Side-chain recognition between a minibinder and an archaeal protein

A protein surface that mixes aromatic rings, exposed backbone and charged groups poses a problem of compromise: a partner must cover the nonpolar parts without depriving the polar ones of hydrogen bonds. The site considered here was such a surface, on a pyridoxamine 5'-phosphate oxidase N-terminal domain-containing protein from Archaea, and its partner was a 74-residue minibinder.

Target sequence: MDEKEVKREGIELMETSKAAYLTTIDAEGYPITRAMFNLRNKEQFPEFINFFLKEENEFAVYIGTNTSSSKYLHVKKNPKIAVYFCDPDEFKGIMFGGEVDIVENLELKRKIWLGWWTIYYSKGIEDPDYTLLRLAPKNARFYHRLQQINFELGKK

Starting binder sequence: NDADDENDPVLTFSELKSAYKNMSILAKIEGPADRNDPDSIFSRRSIRRFLRQVKKYAEKNGLTAEEVFEELEQ

Backbone model:
Amino acid sequence: MDEKEVKREGIELMETSKAAYLTTIDAEGYPITRAMFNLRNKEQFPEFINFFLKEENEFAVYIGTNTSSSKYLHVKKNPKIAVYFCDPDEFKGIMFGGEVDIVENLELKRKIWLGWWTIYYSKGIEDPDYTLLRLAPKNARFYHRLQQINFELGKK
Amino acid sequence: NDADDENDPVLTFSELKSAYKNMSILAKIEGPADRNDPDSIFSRRSIRRFLRQVKKYAEKNGLTAEEVFEELEQ
Repeated sequence: MDEKEVKREGIELMETSKAAYLTTIDAEGYPITRAMFNLRNKEQFPEFINFFLKEENEFAVYIGTNTSSSKYLHVKKNPKIAVYFCDPDEFKGIMFGGEVDIVENLELKRKIWLGWWTIYYSKGIEDPDYTLLRLAPKNARFYHRLQQINFELGKK
Repeated sequence: NDADDENDPVLTFSELKSAYKNMSILAKIEGPADRNDPDSIFSRRSIRRFLRQVKKYAEKNGLTAEEVFEELEQ
């Protein structure tokens, strides 16, 4: 598979994976993984389709979380993360690695918001407990069937 | 304080259905999450808030909570 084909397959997988599997490094140096909402999934989050079409980094990953969570504390101390997407039925997976940024831009946080998220962030978009993470991946590992391809990505 | 959540905006049916559908997808992946785990999407607080929204919608529309769940699951 050439680079263009792998990128296309990777983006399709990001758009269909049922979850985004986030790995952070805890205070003791252990990796901790959990399932997060996959905000790029077109069926689950149709409201964000146009946002991702306009995103300059085609592989950018966004994750909403609570500021009070261990995830926030982990990335504040060590911003190195991995995010994994998969579709076992299609025998595909992709893992991204890099350093996560905590999004400070309120305008961006307003674009990544749904009304029912008041279940998690009762004071709305400006709730201090609403944290938005953005990964511009440095590298990716894609697999399809028994073939694996590693590639590097531009940051931003 | 959770008691202050009484003034939360009432979700539309579409919003409530989206919440239920997306929370259910992750619940099926992770299994029953530890409800005391602050990293869980199924924390005691988030579940209580979701159930409160179901109750508010039921009361507004003259439904039981069970009838609301039946509509969300269609």

All structures and binding effects described here were predicted by computation, and none was measured in a laboratory. Each variant was made from the best design so far, called the parent, and compared with it. Mutations were carried forward only when a variant became the new parent.

The first variant had tyrosine in place of Asn22 and lysine in place of Arg49. Asn22, in the binder's second helix, lay against the target's Phe37, Phe45 and Trp116, while Arg49, in the fourth, touched target Ile119 and hydrogen-bonded to its backbone. The pair was flagged as probably binding far more loosely than the parent. No reliable bound structure emerged. A tyrosine may have been too large for that aromatic enclosure, though the lysine could also have been responsible.

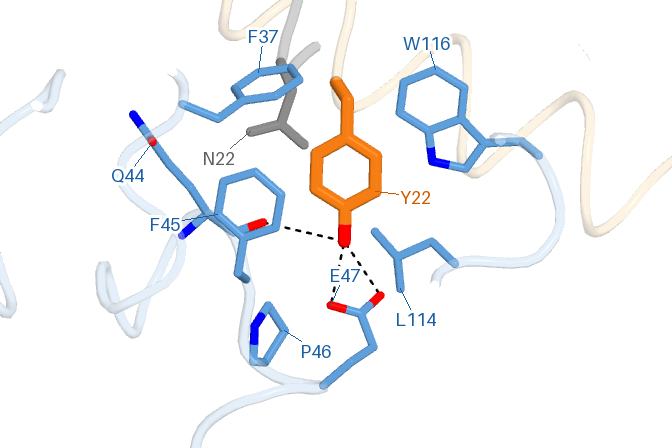
Tyrosine in place of binder Asn22 is shown near target Phe37, Phe45 and Trp116, with the old side chain gray, the new one orange and the target's residues blue. Dashes in these pictures mark polar contacts in a single prediction; the discussion ignores those that don't recur across predictions.

Next came methionine in place of Leu26 and proline in place of Ile41. From the second helix, Leu26 contacted target Ala19, Met36 and Phe37. Ile41, in a loop, met target Phe37 and Tyr120 and hydrogen-bonded to the latter through its own backbone. The model suggested that affinity stayed about where it was. Methionine added target Ala35, proline only grazed Tyr120, and binder Met23 reached target Ile119, so gains may have offset losses.

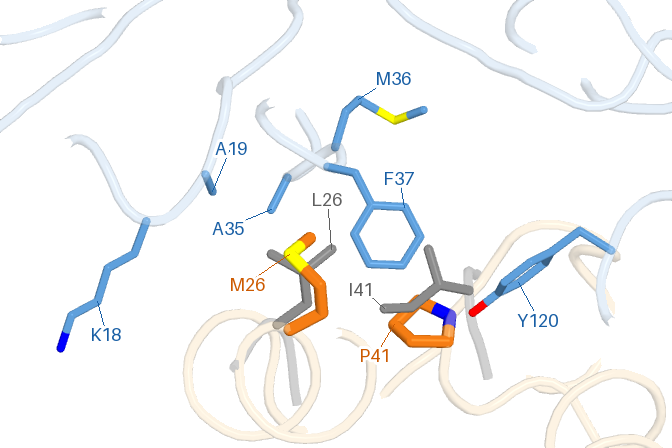
Methionine and proline in place of binder Leu26 and Ile41 are shown with target Ala35, Met36, Phe37 and Tyr120.

Another variant put asparagine in place of Glu15 and methionine in place of Ser18, second-helix residues that rested on target Gly115 and Trp116, respectively. Judged against the parent, it had diminished predicted binding. Methionine still met Trp116, but asparagine hardly reached the target, and binder Asn22 lost contact with target Phe45. The helix may have sat less snugly, through either mutation or both.

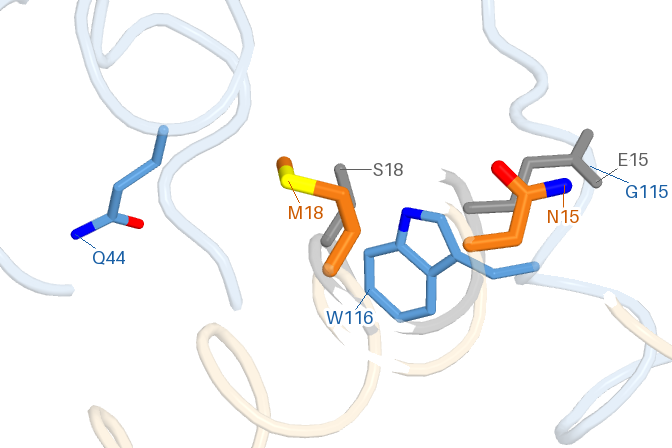
Asparagine and methionine in place of binder Glu15 and Ser18 are shown with target Gly115 and Trp116.

Glutamine was then tried in place of Leu11, a loop residue that covered target Trp116 and Ile119. Computed affinity turned out lower. The glutamine kept Trp116 and hydrogen-bonded to target Thr118 but gave up Ile119. A hydrogen bond that must compete with water was probably poor compensation for lost hydrocarbon packing.

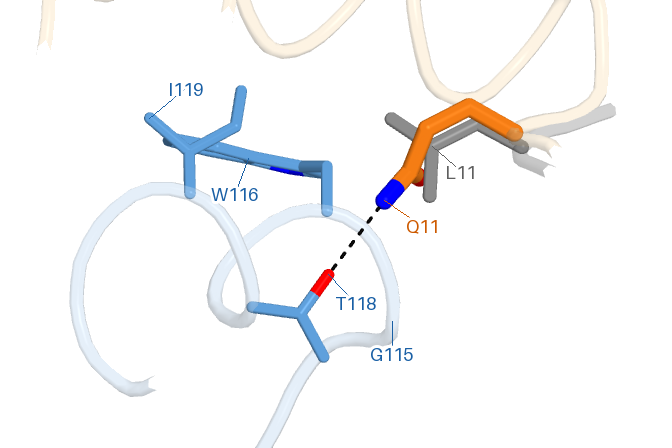
Glutamine in place of binder Leu11 is shown with target Trp116, Thr118 and Ile119.

Isoleucine in place of Leu26 was combined with aspartate in place of Glu30. The leucine lay on target Ala19, Met36 and Phe37, and the glutamate, a helical turn away, touched target Ala35 and hydrogen-bonded to its backbone. The change seemed to do little to predicted binding. Aspartate preserved the bond despite its shorter reach, and isoleucine exchanged Met36 for Ala35, suggesting that this target strand allowed some variety of shape.

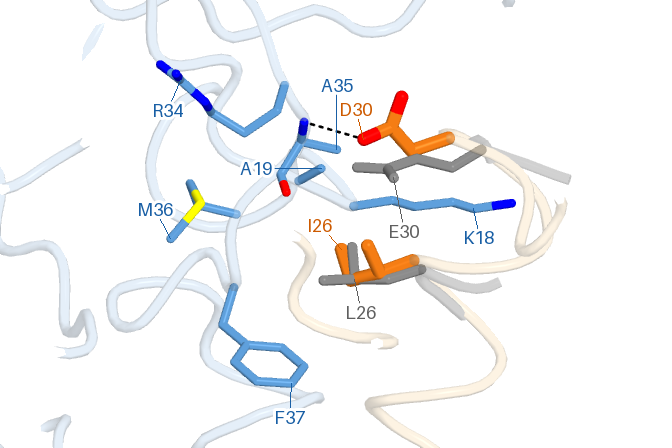
Isoleucine and aspartate in place of binder Leu26 and Glu30 are shown with target Ala19, Ala35, Met36 and Phe37.

The next variant carried valine in place of Phe42, in a loop, and arginine in place of Gln53, in the fourth helix. Neither original residue had lasting contact with the target. The variant was flagged as probably binding far more tightly, and it became the parent. Arginine lay against target Ile119 and hydrogen-bonded to the backbone and side chain of target Thr118, while valine stayed off the interface. Binder Pro9 also gained contact with Thr118, binder Ile41 reached target Met36, and binder Ser18 hydrogen-bonded to target Trp116. Arginine's long stem and hydrogen-donating tip plausibly suited this target helix, but valine may have helped by resettling its loop, and the effects were not separated.

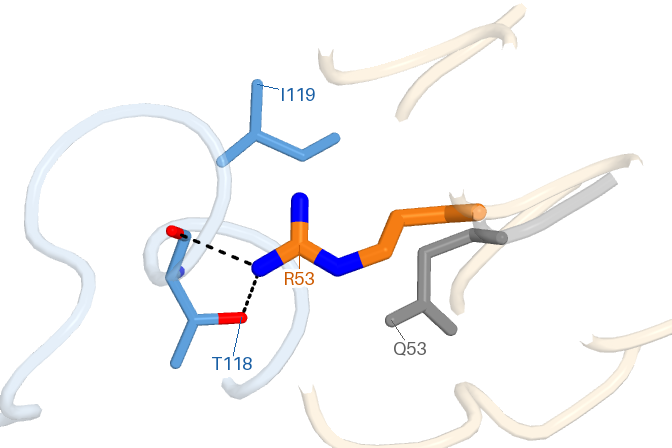
Arginine in place of binder Gln53 is shown with target Thr118 and Ile119.

On this parent, leucine went in place of Glu15 and asparagine in place of Asp39. Glu15 touched target Gly115, and the loop residue Asp39 lay against target Ser69 and Ser70, with hydrogen bonds to Ser70 and, through its own backbone, to target Lys71. The model suggested that affinity was left far lower than before. The binder could not be placed with confidence, so no contacts explained the result. Removing a negative charge beside a lysine was a plausible cause, although the leucine could not be excluded.

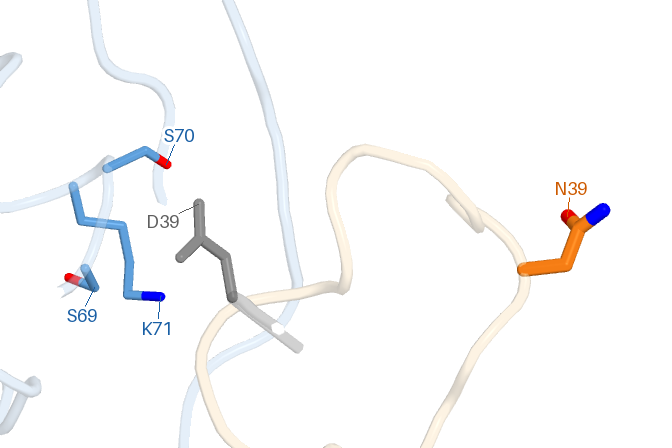
Asparagine in place of binder Asp39 is shown with target Ser69, Ser70 and Lys71, with the variant laid onto the parent's pose.

Methionine in place of Leu26 was then examined alone, where leucine still met target Ala19, Met36 and Phe37. Judged against the parent, it conferred no appreciable change in predicted binding. Methionine traded Ala19 for target Ala35, and binder Asp39 lost its packing against target Ser70. One medium-sized nonpolar side chain apparently served as well as another.

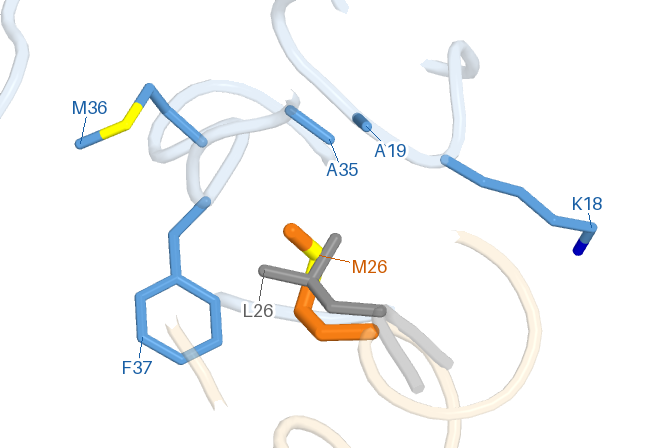
Methionine in place of binder Leu26 is shown with target Ala19, Ala35, Met36 and Phe37.

Methionine in place of Ser18 was paired with arginine in place of Lys21. The serine touched and hydrogen-bonded to target Trp116, and the lysine, in the same helix, only brushed target Glu43. Modelled affinity turned out essentially unchanged. Methionine lost the hydrogen bond but spread across target Glu47, Leu114 and Trp116, perhaps an even exchange, while arginine remained as marginal as lysine had been.

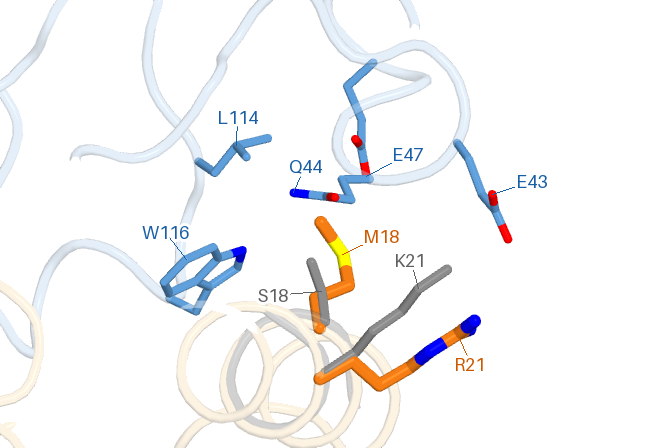
Methionine and arginine in place of binder Ser18 and Lys21 are shown with target Glu43, Glu47, Leu114 and Trp116.

Valine in place of Ile41 accompanied methionine in place of Leu26. Both original residues contacted target Met36 and Phe37, with the leucine also on target Ala19 and the isoleucine on target Tyr120. The change seemed to make little difference to computed binding. Valine kept the isoleucine's contacts, including the backbone hydrogen bond to Tyr120, and methionine added target Ala35, though binder Ser18 lost its bond to target Trp116. Nonpolar coverage was probably much the same.

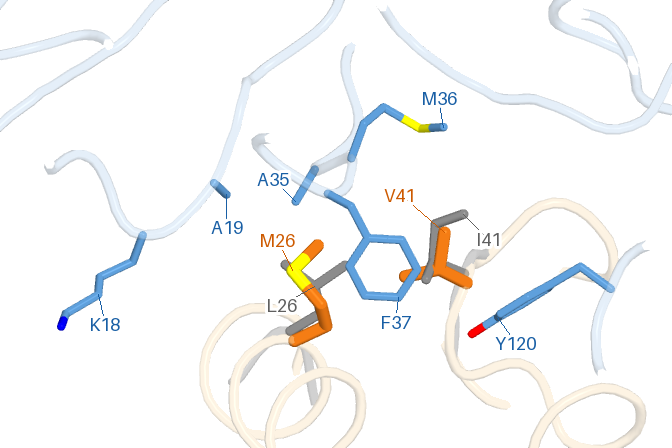
Methionine and valine in place of binder Leu26 and Ile41 are shown with target Ala35, Met36, Phe37 and Tyr120.

Alanine was put in place of Asp8, a loop residue with no persistent partner on the target. This variant was flagged as probably binding more tightly than the parent, and replaced it. Alanine merely skimmed target Thr118 and Ser122, but binder Asp4 formed a salt bridge with target Lys123. Binder Pro9 lost its contact with Thr118, and binder Arg49 its bond to that residue's backbone. The benefit was probably indirect, perhaps because the loop could settle differently without a strongly hydrated carboxylate.

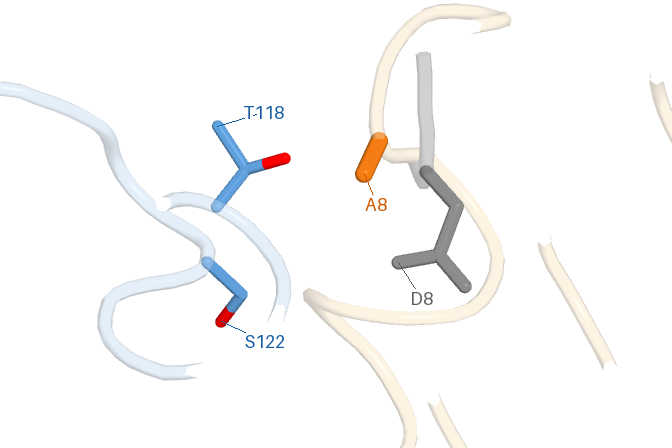
Alanine in place of binder Asp8 is shown with target Thr118 and Ser122.

In the second helix, phenylalanine went in place of Met23 and threonine in place of Ile29. Met23 had only glancing contact with target Phe37, Ile119 and Tyr120, whereas Ile29 rested on target Lys18 and Tyr21. The model suggested that affinity was lower than before. Yet phenylalanine pressed against target Phe37, Trp116, Ile119 and Tyr120, binder Lys21 formed a salt bridge with target Glu43, and binder Ile25 met Lys18. Threonine kept only Tyr21. The added contacts did not explain the decline, which may have reflected crowding by the ring or the loss of isoleucine's nonpolar surface.

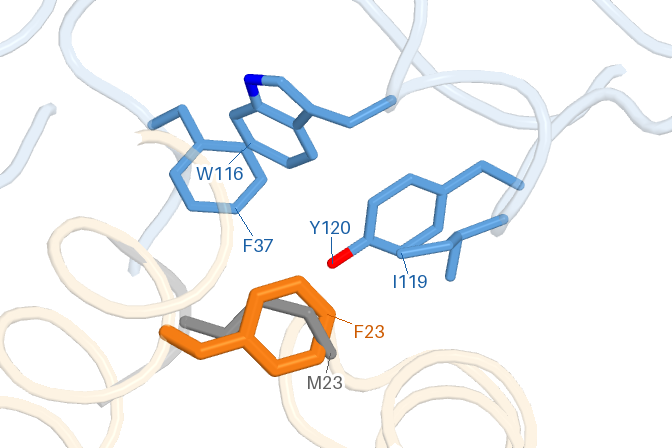
Phenylalanine in place of binder Met23 is shown with target Phe37, Trp116, Ile119 and Tyr120.

Alanine in place of Asp34 came with methionine in place of Ile41. Asp34, in the third helix, had no regular target contact, while Ile41 sat against target Met36, Phe37 and Tyr120. Judged against the parent, the pair conferred improved predicted binding and was carried forward. Methionine retained the same partners and backbone hydrogen bond, and alanine stayed clear of the target. Binder Leu11, Ile25 and Leu26 gained contact with target Ile119, Lys18 and Ala35, respectively, while binder Glu15 left target Trp116 and binder Asn22 lost a bond to the backbone of target Gln44. A small reseating of the interface seemed likely, but could not be assigned to either mutation.

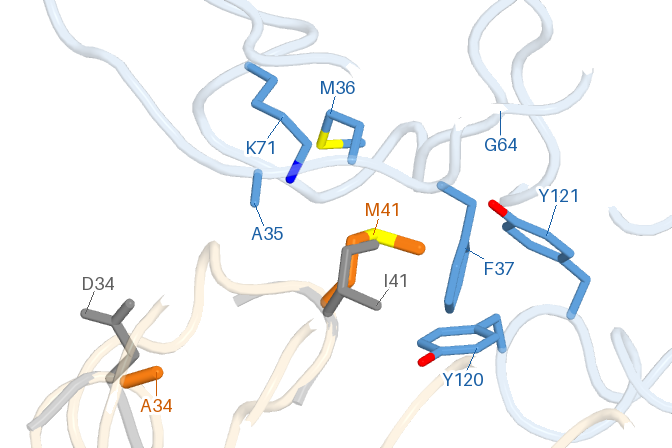
Alanine and methionine in place of binder Asp34 and Ile41 are shown with target Met36, Phe37, Lys71 and Tyr120.

Threonine was then put in place of Ala8, which lightly touched target Ser122, and tryptophan in place of Ala19, which faced target Trp116 from the second helix. Predicted affinity turned out far lower. Threonine remained peripheral, and tryptophan contacted target Trp116, Ile119 and Tyr120, hydrogen-bonding to the tyrosine. However, binder Asp4 parted from target Lys123 and binder Leu26 from target Ala35. The indole may have acted as a wedge where a methyl group had fitted, or threonine may have disturbed the loop.

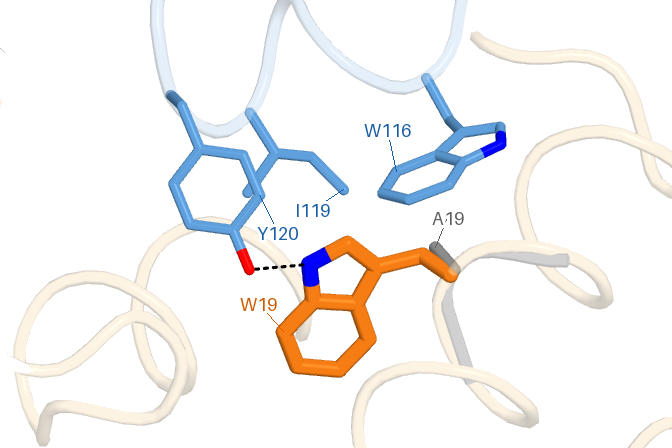
Tryptophan in place of binder Ala19 is shown with target Trp116, Ile119 and Tyr120.

Glutamine in place of Glu30 was combined with methionine in place of Leu26. The leucine lay along target Ala35, Met36 and Phe37, and the glutamate hydrogen-bonded to the Ala35 backbone. In the prediction, the change seemed neither to help nor to hurt. Methionine kept the same neighbours, glutamine touched Ala35 without the bond, and binder Leu11 slipped from target Ile119. That hydrogen bond apparently contributed little net stability.

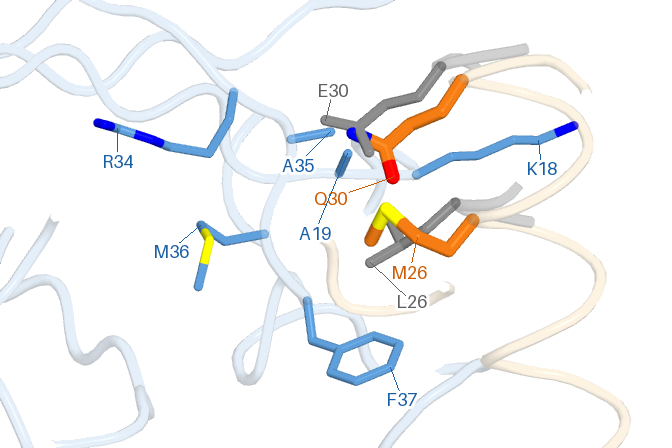
Methionine and glutamine in place of binder Leu26 and Glu30 are shown with target Arg34, Ala35, Met36 and Phe37.

Glutamine was tried in place of Asp4, the first-helix residue that formed a salt bridge with target Lys123. Its binding was flagged as probably indistinguishable from the parent's. Glutamine still touched the lysine and binder Asp5 hydrogen-bonded to target Ser122, while binder Leu11 and Ile29 lost target Ile119 and Lys18, respectively. The salt bridge appeared dispensable, as ion pairs exposed to water often are.

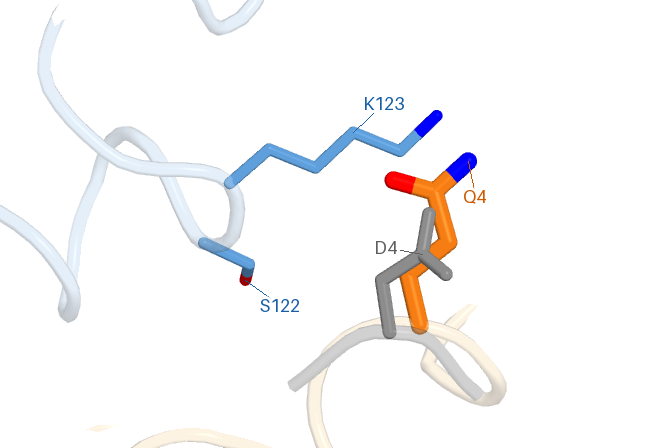
Glutamine in place of binder Asp4 is shown with target Ser122 and Lys123.

The best design of the series therefore had alanine in place of both Asp8 and Asp34, methionine in place of Ile41, valine in place of Phe42 and arginine in place of Gln53. It was predicted to bind far better than the starting design, and its interface was modelled with confidence.

Final binder sequence: NDADDENAPVLTFSELKSAYKNMSILAKIEGPAARNDPDSMVSRRSIRRFLRRVKKYAEKNGLTAEEVFEELEQ

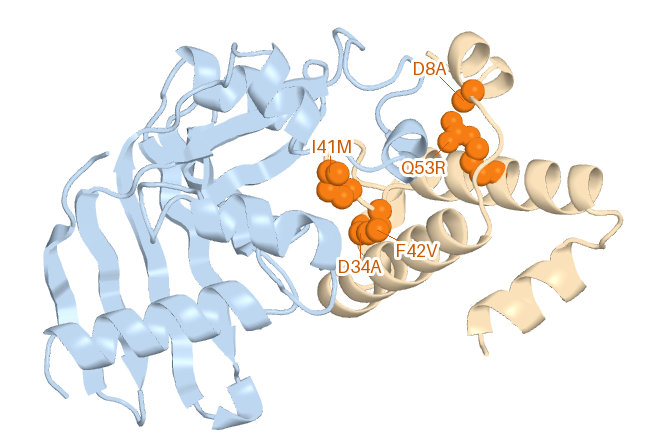
The whole final complex is shown with the target pale blue, the binder pale orange and the side chains that differ from the start as orange spheres.

Overall, the predictions favored a binder that covered the target's Met36, Phe37, Trp116, Ile119 and Tyr120 with side chains of modest size. On the binder, leucine was preferred to glutamine at position 11, and leucine, isoleucine and methionine served about equally at 26. Position 41 accepted several nonpolar residues, with methionine in the best design. Around this core, the favored arrangement kept binder Asp39 beside target Ser70 and Lys71, and binder Arg49 and Arg53 on the backbone of target Ile119 and Thr118. Alanine was preferred to aspartate at binder position 8, whereas Val42 with Arg53, and Ala34 with Met41, were supported only as pairs.

The predictions were largely indifferent to the hydrogen bonds of binder Ser18 and Glu30 and to the salt bridge of binder Asp4. They disfavored variants with aromatic rings in place of binder Ala19, Asn22 or Met23, and those that removed the carboxylate of binder Glu15 or Asp39, although each of these mutations came with another that may have shared the blame.